# Minibinder mutations against a UspA domain-containing protein

The target is a UspA domain-containing protein.

Target sequence: MFKKILVPVDVSLTTDTQKLLHHAKTLAEQWGSEVDVVSVIPTVGMPIVGSYMTEDFEKSAKSETEAELARQMEIADLHGGRHVLVGTVYDRVIALANSLGVDLILIGAHQPDLKDYLLGSNAARLVRHSAKSVLVLRD

Starting binder sequence: DDDDKERVLESTVKYGKYELVIILAFDEDGKVEKLILELLNGLDMVLEIVEFVDKDGNNVLEIYLDGELVFRVEVDKNKNITATIFADDQ

The predicted pose of the binder on its target:
């Protein structure tokens, strides 16, 4: 049904991420899909103090997030691409989805801004506006 | 000229405490081309989506929650769409 699935996650929310990765694994096995998992570190709220200090925080946050994402994928026994990006969450997710050529975006309960961006506010707009299939798993 | 309109089916299924919102777009051959699914209160459920051609040549998509069939859509050779919701009869 789908060949490539993109799964945005927040690694700080371990329980929710594990459930989402498990669903991604089950769906990928059903369809023979490739899975890519992405965590986006938002730039909002980062210290704005000279470029050096901001770069140090970003580099450290990226390294810690990469290690945690790898750990959580290993726990879920999910094999696939791993991506850690910095920026506006929906911009980075959409850009990555297009770059990888995914045909499904699987999003969880703690991604409401991404859901609103991808799906819009209207059923007719949802179909016309979304270039990708979307599965939303909520609590 | 560009008269290729997407056929769209929208449905909502309630299964116990869970709610599944389903939006499907079909291609010219009657296969599901895009889907948008939202499963409320379902993070602890096993979601299964299967797609096949039945013995009569219909394109079929079925959705299962925890092994129970909850939704089926069938598109026949004449492109007629039939949707069935399997109610949670408590």
């Amino acid at each position: 049904m789908f060949k490539k699935i993109l799964v945005p996650v927040d690694v700080s929310l371990t329980t929710d991420t594990q459930k989402l990765l498990h669903h991604a694994k089950t769906l990928a096995e059903q369809w023979g899909s490739e899975v890519d998992v992405v965590s986006v570190i938002p730039t909002v709220g980062m210290p704005i103090v000279g470029s050096y200090m901001t770069e140090d925080f970003e580099k450290s946050a990226k390294s810690e997030t990469e290690a945690e994402l790898a750990r959580q994928m290993e726990i879920a026994d999910l094999h696939g691409g791993r991506h850690v990006l910095v920026g506006t969450v929906y911009d980075r997710v959409i850009a990555l989805a297009n770059s990888l050529g995914v045909d499904l975006i699987l999003i969880g309960a703690h991604q409401p801004d991404l859901k609103d961006y991808l799906l819009g506010s209207n059923a007719a707009r949802l179909v016309r506006h979304s270039a990708k299939s979307v599965l939303v798993l909520r609590d | 000229d560009d008269d290729d309109k997407e056929r769209v089916l929208e449905s909502t299924v309630k299964y116990g405490k869970y709610e599944l919102v389903i939006i499907l777009a079909f291609d010219e051959d009657g296969k599901v081309e895009k889907l948008i699914l939202e499963l409320l209160n379902g993070l602890d459920m096993v979601l299964e989506i299967v797609e096949f051609v039945d013995k009569d040549g219909n394109n079929v998509l079925e959705i299962y929650l925890d092994g129970e069939l909850v939704f089926r859509v069938e598109v026949d050779k004449n492109k007629n769409i039939t949707a069935t919701i399997f109610a949670d009869d408590q």

All structures here are computed, and every statement about binding rests on a prediction of the interface, not on a measurement.

## Step 1: p.Val8Glu and p.Leu47Trp

With p.Val8Glu in binder strand 1 and p.Leu47Trp in strand 4, the modelled interface deteriorates. Glu8 gains a salt bridge to target Arg128, where valine has no lasting contact. Leu47 rests only on target Leu135, while the larger tryptophan also reaches Leu27 and Leu137 and hydrogen-bonds to His23. These added contacts do not explain the decline, and the starting design remains the running best.

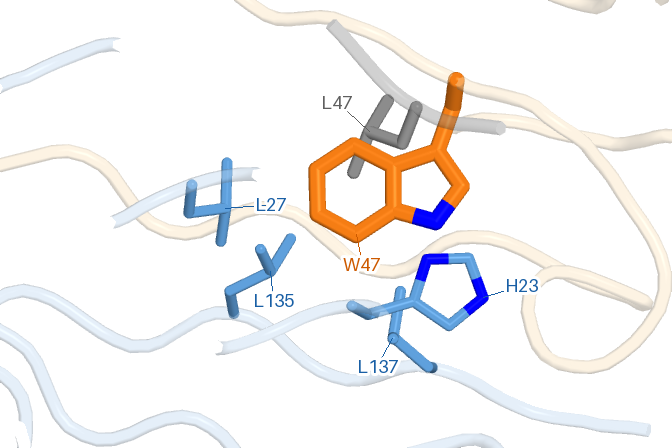
p.Leu47Trp, with the old side chain in gray, the new one in orange, and target His23, Leu27, Leu135 and Leu137 in blue. In every panel, a dashed line is a polar contact in that particular model; only those that persist from model to model count as bonds in the text.

## Step 2: p.Leu43Gly and p.Ile49Val

Together, p.Leu43Gly and p.Ile49Val are predicted to be strongly deleterious, leaving no reliable binding pose. In the running best, loop residue Leu43 lies against target Leu137, Arg138 and Asp139, and Ile49 of strand 4 against target Trp31. Both mutations remove nonpolar surface, and glycine may also loosen the loop.

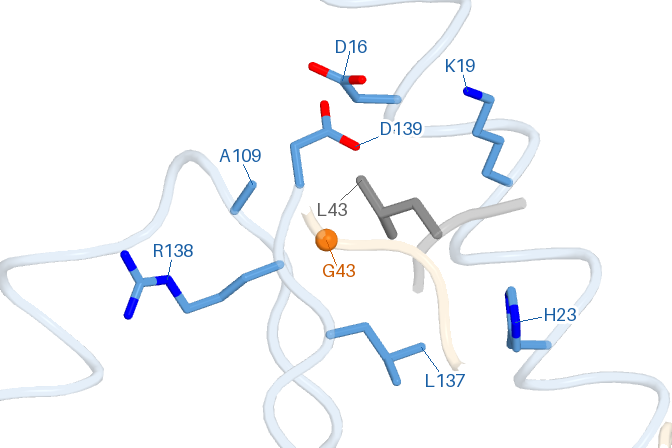
p.Leu43Gly overlaid on the earlier pose, near target His23, Leu137, Arg138 and Asp139.

## Step 3: p.Leu35Glu and p.Ile36Asn

Predicted affinity is lower with p.Leu35Glu and p.Ile36Asn in strand 3. Glu35 keeps leucine's contact with target Phe2 and its backbone bond to Val134. Ile36 sits on target Leu119 and Leu126; asparagine keeps the first but trades the second for Val127 and Val134. Both new side chains add hydrogen bonds, but burying polar groups among these nonpolar residues probably costs more than it returns.

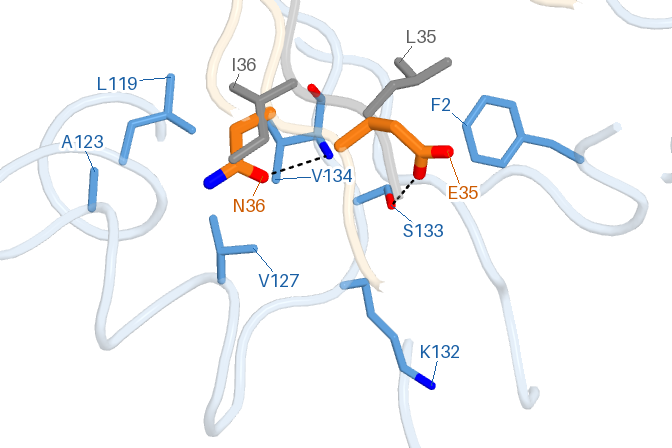
p.Leu35Glu and p.Ile36Asn beside target Phe2, Leu119, Val127, Ser133 and Val134.

## Step 4: p.Glu51Asp

The strand 4 mutation p.Glu51Asp is predicted to be neutral and is not kept. Glutamate only grazes target Met1, while aspartate settles against it. The charge is preserved, and this peripheral contact seems to matter little.

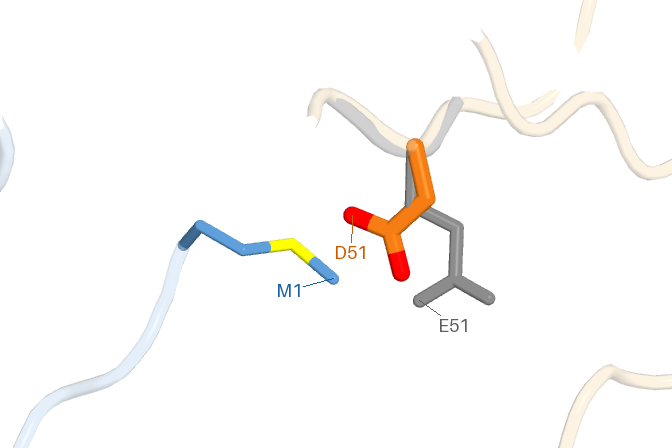
p.Glu51Asp near target Met1, with the old binder overlaid on the new pose.

## Step 5: p.Ile23Tyr and p.Glu48Arg

The modelled interface deteriorates sharply with p.Ile23Tyr and p.Glu48Arg, and the binder cannot be placed with confidence. Ile23 of strand 2 normally meets target Leu126, where tyrosine may be too bulky. Glu48 of strand 4 hardly reaches target Gln30, but its charge reversal could also contribute.

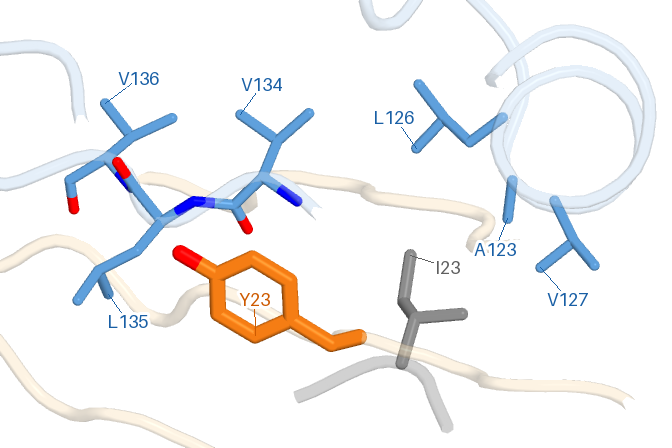
p.Ile23Tyr overlaid on the earlier pose, near target Ala123, Leu126 and Val127.

## Step 6: p.Lys34Tyr and p.Leu39Val

Predicted affinity is far lower with p.Lys34Tyr and p.Leu39Val in strand 3, and no dependable pose emerges. Lys34 donates hydrogen bonds to the backbone of target Val127 and Ser130, a role that tyrosine is unlikely to reproduce. Leu39 pairs its backbone with target Val136 and Arg138 and covers Leu137, which the shorter valine may struggle to reach.

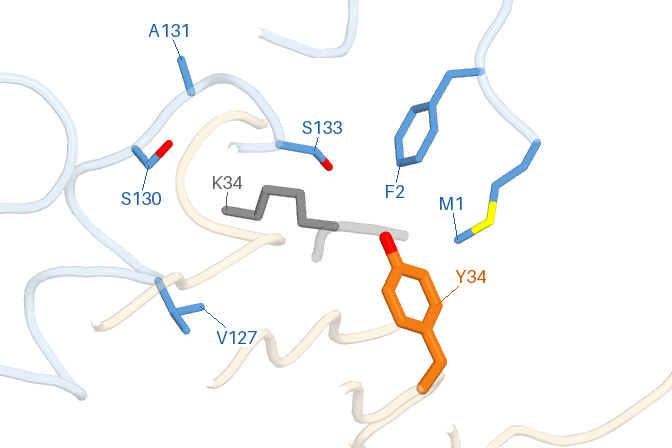
p.Lys34Tyr overlaid on the earlier pose, near target Val127, Ser130 and Ala131.

## Step 7: p.Leu37Phe and p.Leu39Ile

The pair p.Leu37Phe and p.Leu39Ile is predicted to be severely deleterious, again without a trustworthy pose. The two leucines hydrogen-bond through their backbones to the target strand spanning Val134 to Arg138, with their side chains on Leu135 and Leu137. Both replacements are hydrophobic, so shape is the likely problem.

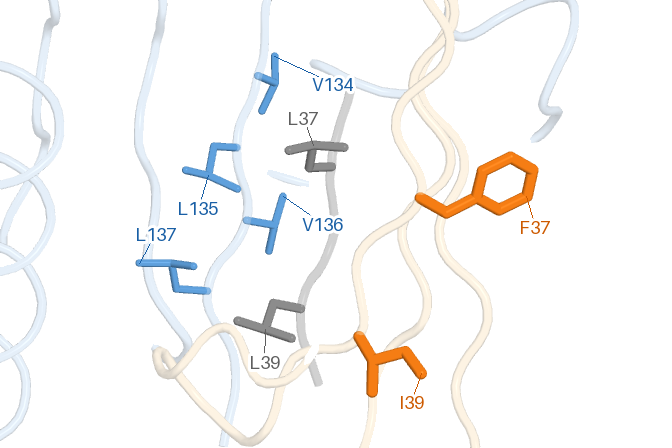
p.Leu37Phe and p.Leu39Ile overlaid on the earlier pose, along target Val134 to Leu137.

## Step 8: p.Ile36Phe and p.Leu43Thr

With p.Ile36Phe and p.Leu43Thr, the modelled interface improves, giving a new running best. Phe36 keeps isoleucine's contact with target Leu119 and exchanges Leu126 for Val134 and Val136, staying in nonpolar surroundings. Thr43 still meets target Leu137 and Arg138, leaves Asp139, and gains a backbone hydrogen bond to His23. Either mutation could account for the gain.

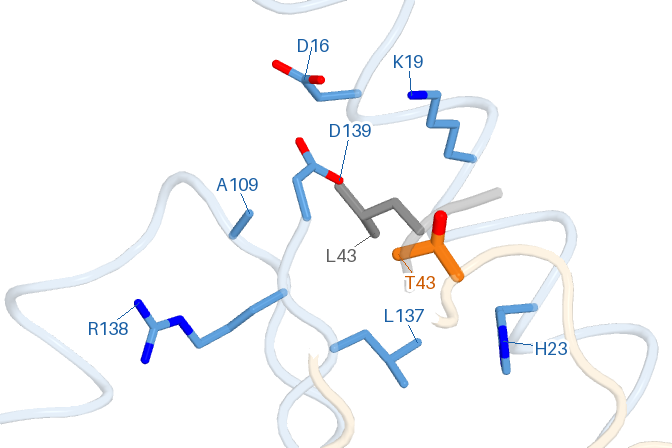
p.Leu43Thr among target His23, Leu137, Arg138 and Asp139.

## Step 9: p.Met45His

Predicted affinity is essentially unchanged by the loop mutation p.Met45His, which is not carried forward. The backbone of Met45 hydrogen-bonds to target His23, whereas histidine only brushes that residue. The bond appears dispensable.

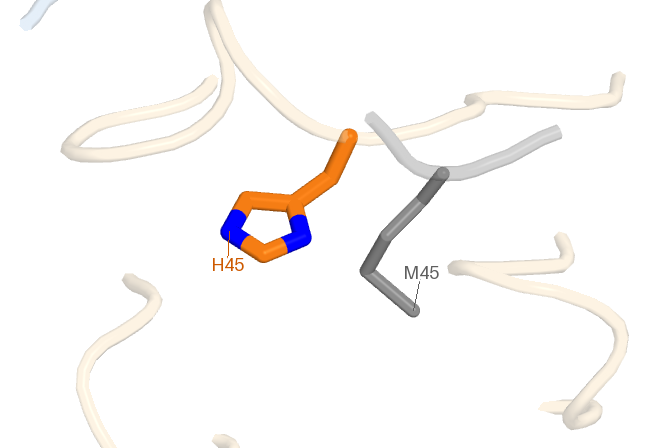
p.Met45His, with no target residue close enough to be drawn.

## Step 10: p.Glu38Leu and p.Ile49Leu

Combining p.Glu38Leu with p.Ile49Leu makes the modelled interface deteriorate greatly. In strand 3, Leu38 still lies against target Val136 and Arg138 but cannot form glutamate's salt bridges to Lys115 and Arg138. Leu49 retains target Trp31 and adds Met1. The lost charge pairing is the likelier cause, although it is not tested alone.

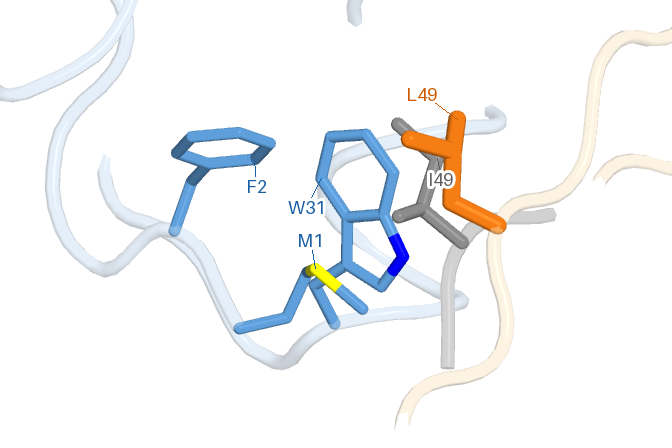
p.Ile49Leu beside target Met1, Phe2 and Trp31.

## Step 11: p.Lys34Leu and p.Ile49Val

The mutations p.Lys34Leu and p.Ile49Val are predicted to be deleterious. Leucine cannot make lysine's hydrogen bonds to the backbone of target Val127, Arg128 and Ser130, and turns up beside Met1 and Phe2 instead. Val49 stays on target Trp31, but the pose shifts and binder Leu35 loses target Phe2 and Ser133. Lys34 may help hold the strand in position.

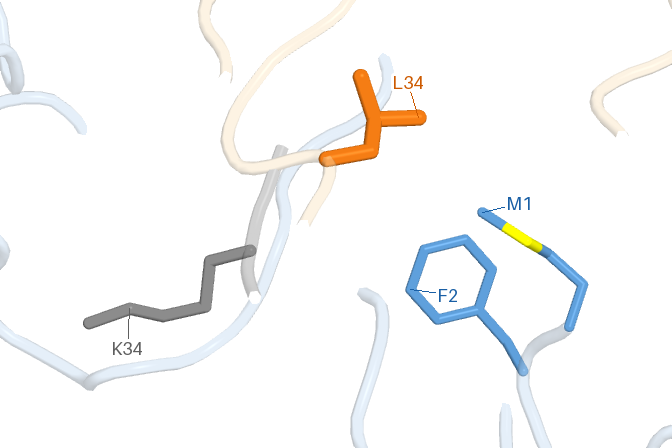
p.Lys34Leu near target Met1 and Phe2, with the old binder overlaid on the new pose.

## Step 12: p.Leu40Arg and p.Met45Val

Predicted affinity is higher with p.Leu40Arg and p.Met45Val, and both join the running best. At the end of strand 3, Arg40 replaces a marginal contact with a positive charge close to target Arg138, which would normally repel it. Val45 gives up methionine's backbone bond to target His23 and skims Thr26 and Gln30. Binder Leu47 gains backbone hydrogen bonds to target Gln30 and Trp31, while Ile49 leaves Trp31. The benefit may come from this resettling, since the new side chains offer no obvious explanation.

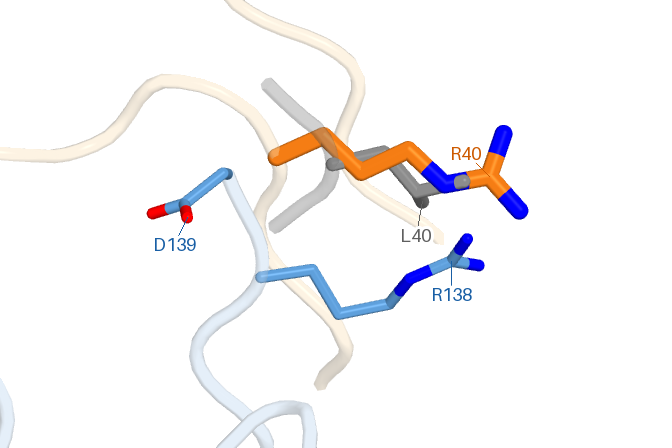
p.Leu40Arg beside target Arg138 and Asp139.

## Step 13: p.Val46Lys

The loop mutation p.Val46Lys lowers predicted affinity. Valine scarcely meets target Gln30, while lysine lies against Thr26. Neighbouring binder Leu47 loses its backbone bonds to target Gln30 and Trp31, along with its packing on Trp31, which may outweigh the contacts gained elsewhere.

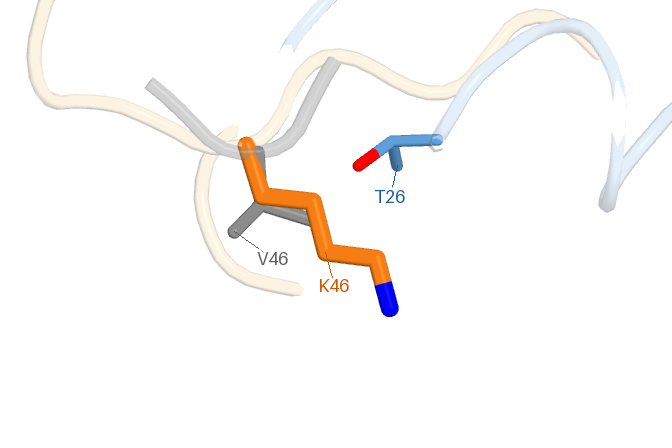
p.Val46Lys near target Thr26, with the old binder overlaid on the new pose.

## Step 14: p.Gly42Pro

On its own, p.Gly42Pro is predicted to be beneficial and enters the running best. Glycine makes only a glancing contact with target Arg138, whereas the proline ring fits against His23, Leu137 and Asp139. Proline probably both fills space and stiffens the loop after strand 3.

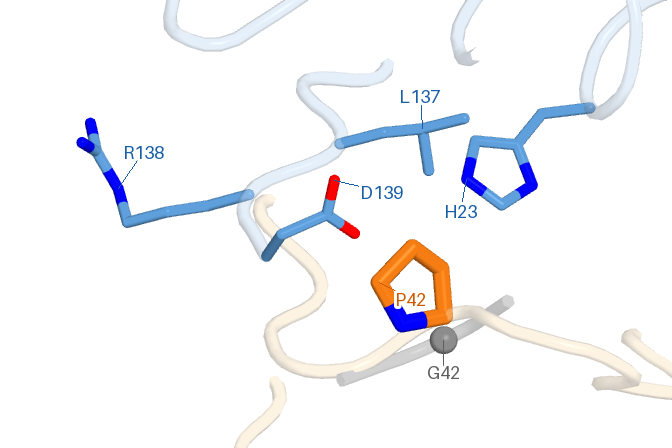
p.Gly42Pro among target His23, Leu137, Arg138 and Asp139.

## Step 15: p.Phe36Val and p.Val46Lys

With p.Phe36Val and p.Val46Lys, the modelled interface holds steady, and neither is kept. Val36 touches the same target residues as Phe36 now does: Leu119, Leu126 and Val134. Lys46 lies against target Gln30, and this time binder Leu47 keeps its backbone bonds. The effect of lysine here may depend on the surrounding sequence.

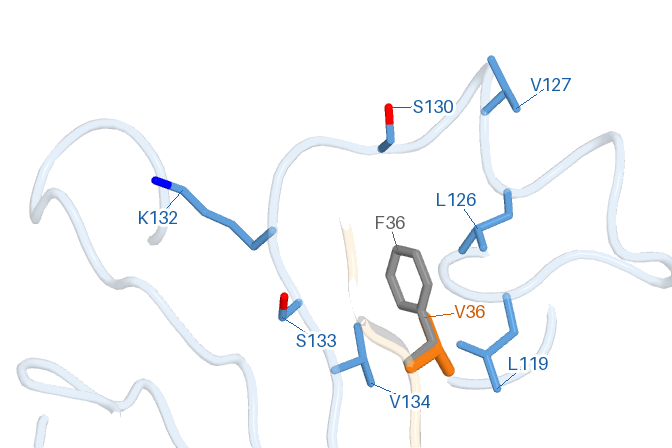
p.Phe36Val facing target Leu119, Leu126 and Val134.

## Step 16: p.Phe36Ile and p.Leu39Phe

Predicted affinity is much lower with p.Phe36Ile and p.Leu39Phe. Ile36 keeps target Leu119 and Val134 but loses Leu126. Phe39 preserves leucine's backbone pairing and its contact with target Leu137, yet binder Val45 and Leu47 lose their backbone bonds to target Gln30. Since position 36 has already accommodated isoleucine, crowding by the ring at position 39 is the more plausible cause.

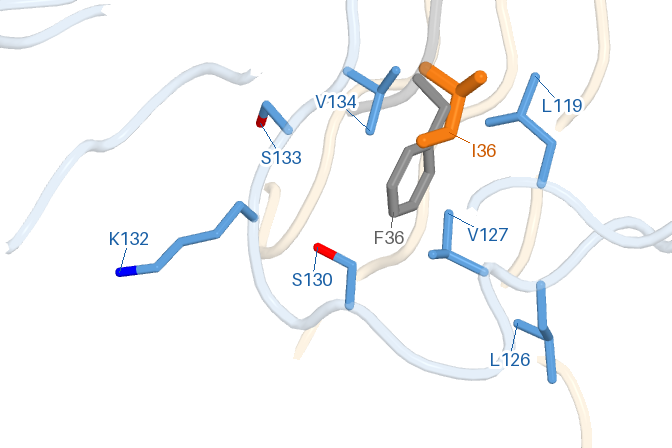
p.Phe36Ile facing target Leu119, Leu126 and Val134.

## Step 17: p.Val45Glu and p.Ile49Asn

The modelled interface deteriorates with p.Val45Glu and p.Ile49Asn, and the pose moves. Glu45 loses valine's backbone bond to target Gln30 and finds no stable partner. Asn49 abandons isoleucine's packing against target Met1 and Phe2 and only grazes Gln30. Binder Leu47 also lets go of target Gln30 and Trp31, suggesting that the polar replacements unseat this flank.

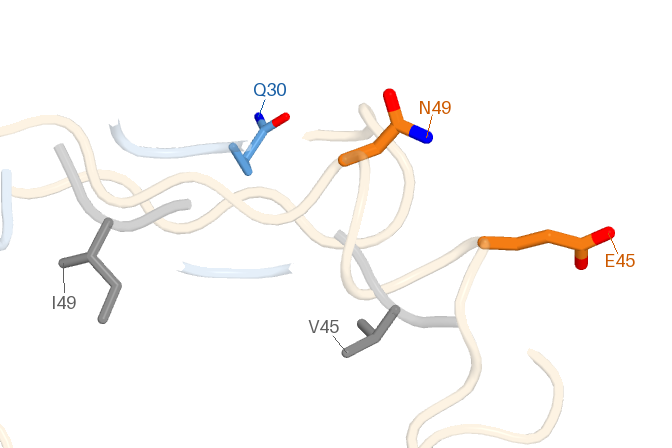
p.Val45Glu and p.Ile49Asn near target Gln30, with the old binder overlaid on the new pose.

## Step 18: p.Phe36Val

By itself, p.Phe36Val is predicted to be neutral, so phenylalanine stays. Valine again covers target Leu119, Leu126 and Val134, and binder Asp3 gains a salt bridge to target Arg128 without evident benefit. This patch appears to need a nonpolar partner, but not an aromatic one.

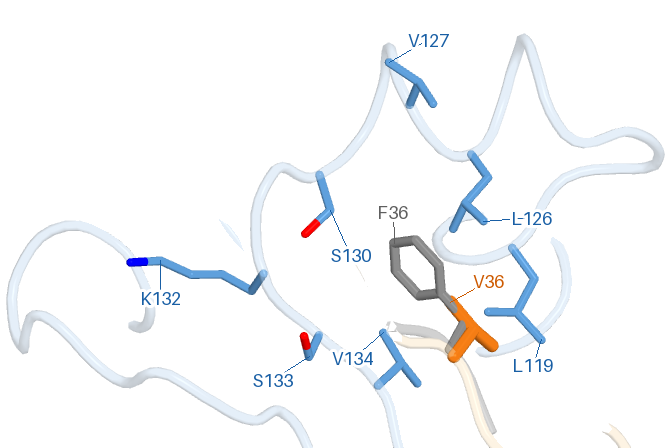
p.Phe36Val as a single mutation, next to target Leu119, Leu126 and Val134.

## Step 19: p.Asn41Ser and p.Val46Ala

The loop mutations p.Asn41Ser and p.Val46Ala are predicted to be deleterious. Ser41 keeps asparagine's backbone bond to target Arg138, and Ala46, like valine, hardly reaches target Gln30. However, binder Pro42 loses target His23 and Leu137, and Val45 loses its bond to Gln30. The smaller side chains may act indirectly, by changing the loop's shape.

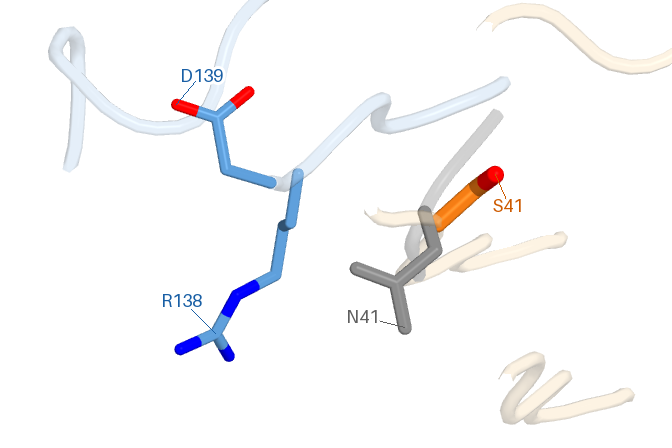
p.Asn41Ser beside target Arg138 and Asp139.

## The overall best design

The best design comes from step 14 and carries p.Ile36Phe, p.Leu40Arg, p.Gly42Pro, p.Leu43Thr and p.Met45Val. Its interface is modelled with confidence, and its predicted affinity is far higher than the starting design's.

Final binder sequence: DDDDKERVLESTVKYGKYELVIILAFDEDGKVEKLFLELRNPTDVVLEIVEFVDKDGNNVLEIYLDGELVFRVEVDKNKNITATIFADDQ

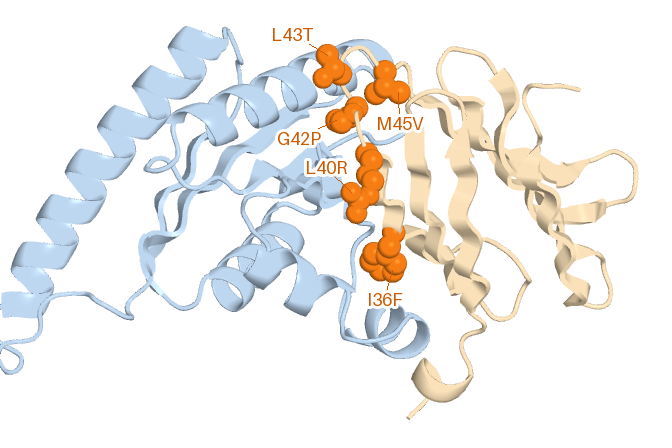
The final complex, with the target in pale blue, the binder in pale orange and the side chains that differ from the start as orange spheres.

## What this target wants from a binder

The predictions favor a binder strand that pairs backbone to backbone with target Val134 to Arg138. Along it, they favor leucine at binder positions 35, 37 and 39, against target Phe2, Leu135 and Leu137, and phenylalanine or valine at 36, against Leu119, Leu126 and Val134. Binder Lys34 supplies hydrogen bonds to the backbone of target Val127 and Ser130, and Glu38 pairs with target Lys115 and Arg138.

Beyond the strand, the models favor proline at binder position 42, against target His23 and Leu137, the only gain traced to a single mutation. They also favor backbone bonds from binder Val45 and Leu47 to target Gln30 and Trp31, and isoleucine at 49, against target Met1 and Phe2.

The predictions disfavor polar side chains on the nonpolar patches, loss of Lys34 or Glu38, and even conservative replacements of Leu39, although all these were tried only alongside other mutations. Extra contacts alone are no sign of higher predicted affinity, especially when they come with the loss of backbone hydrogen bonds nearby.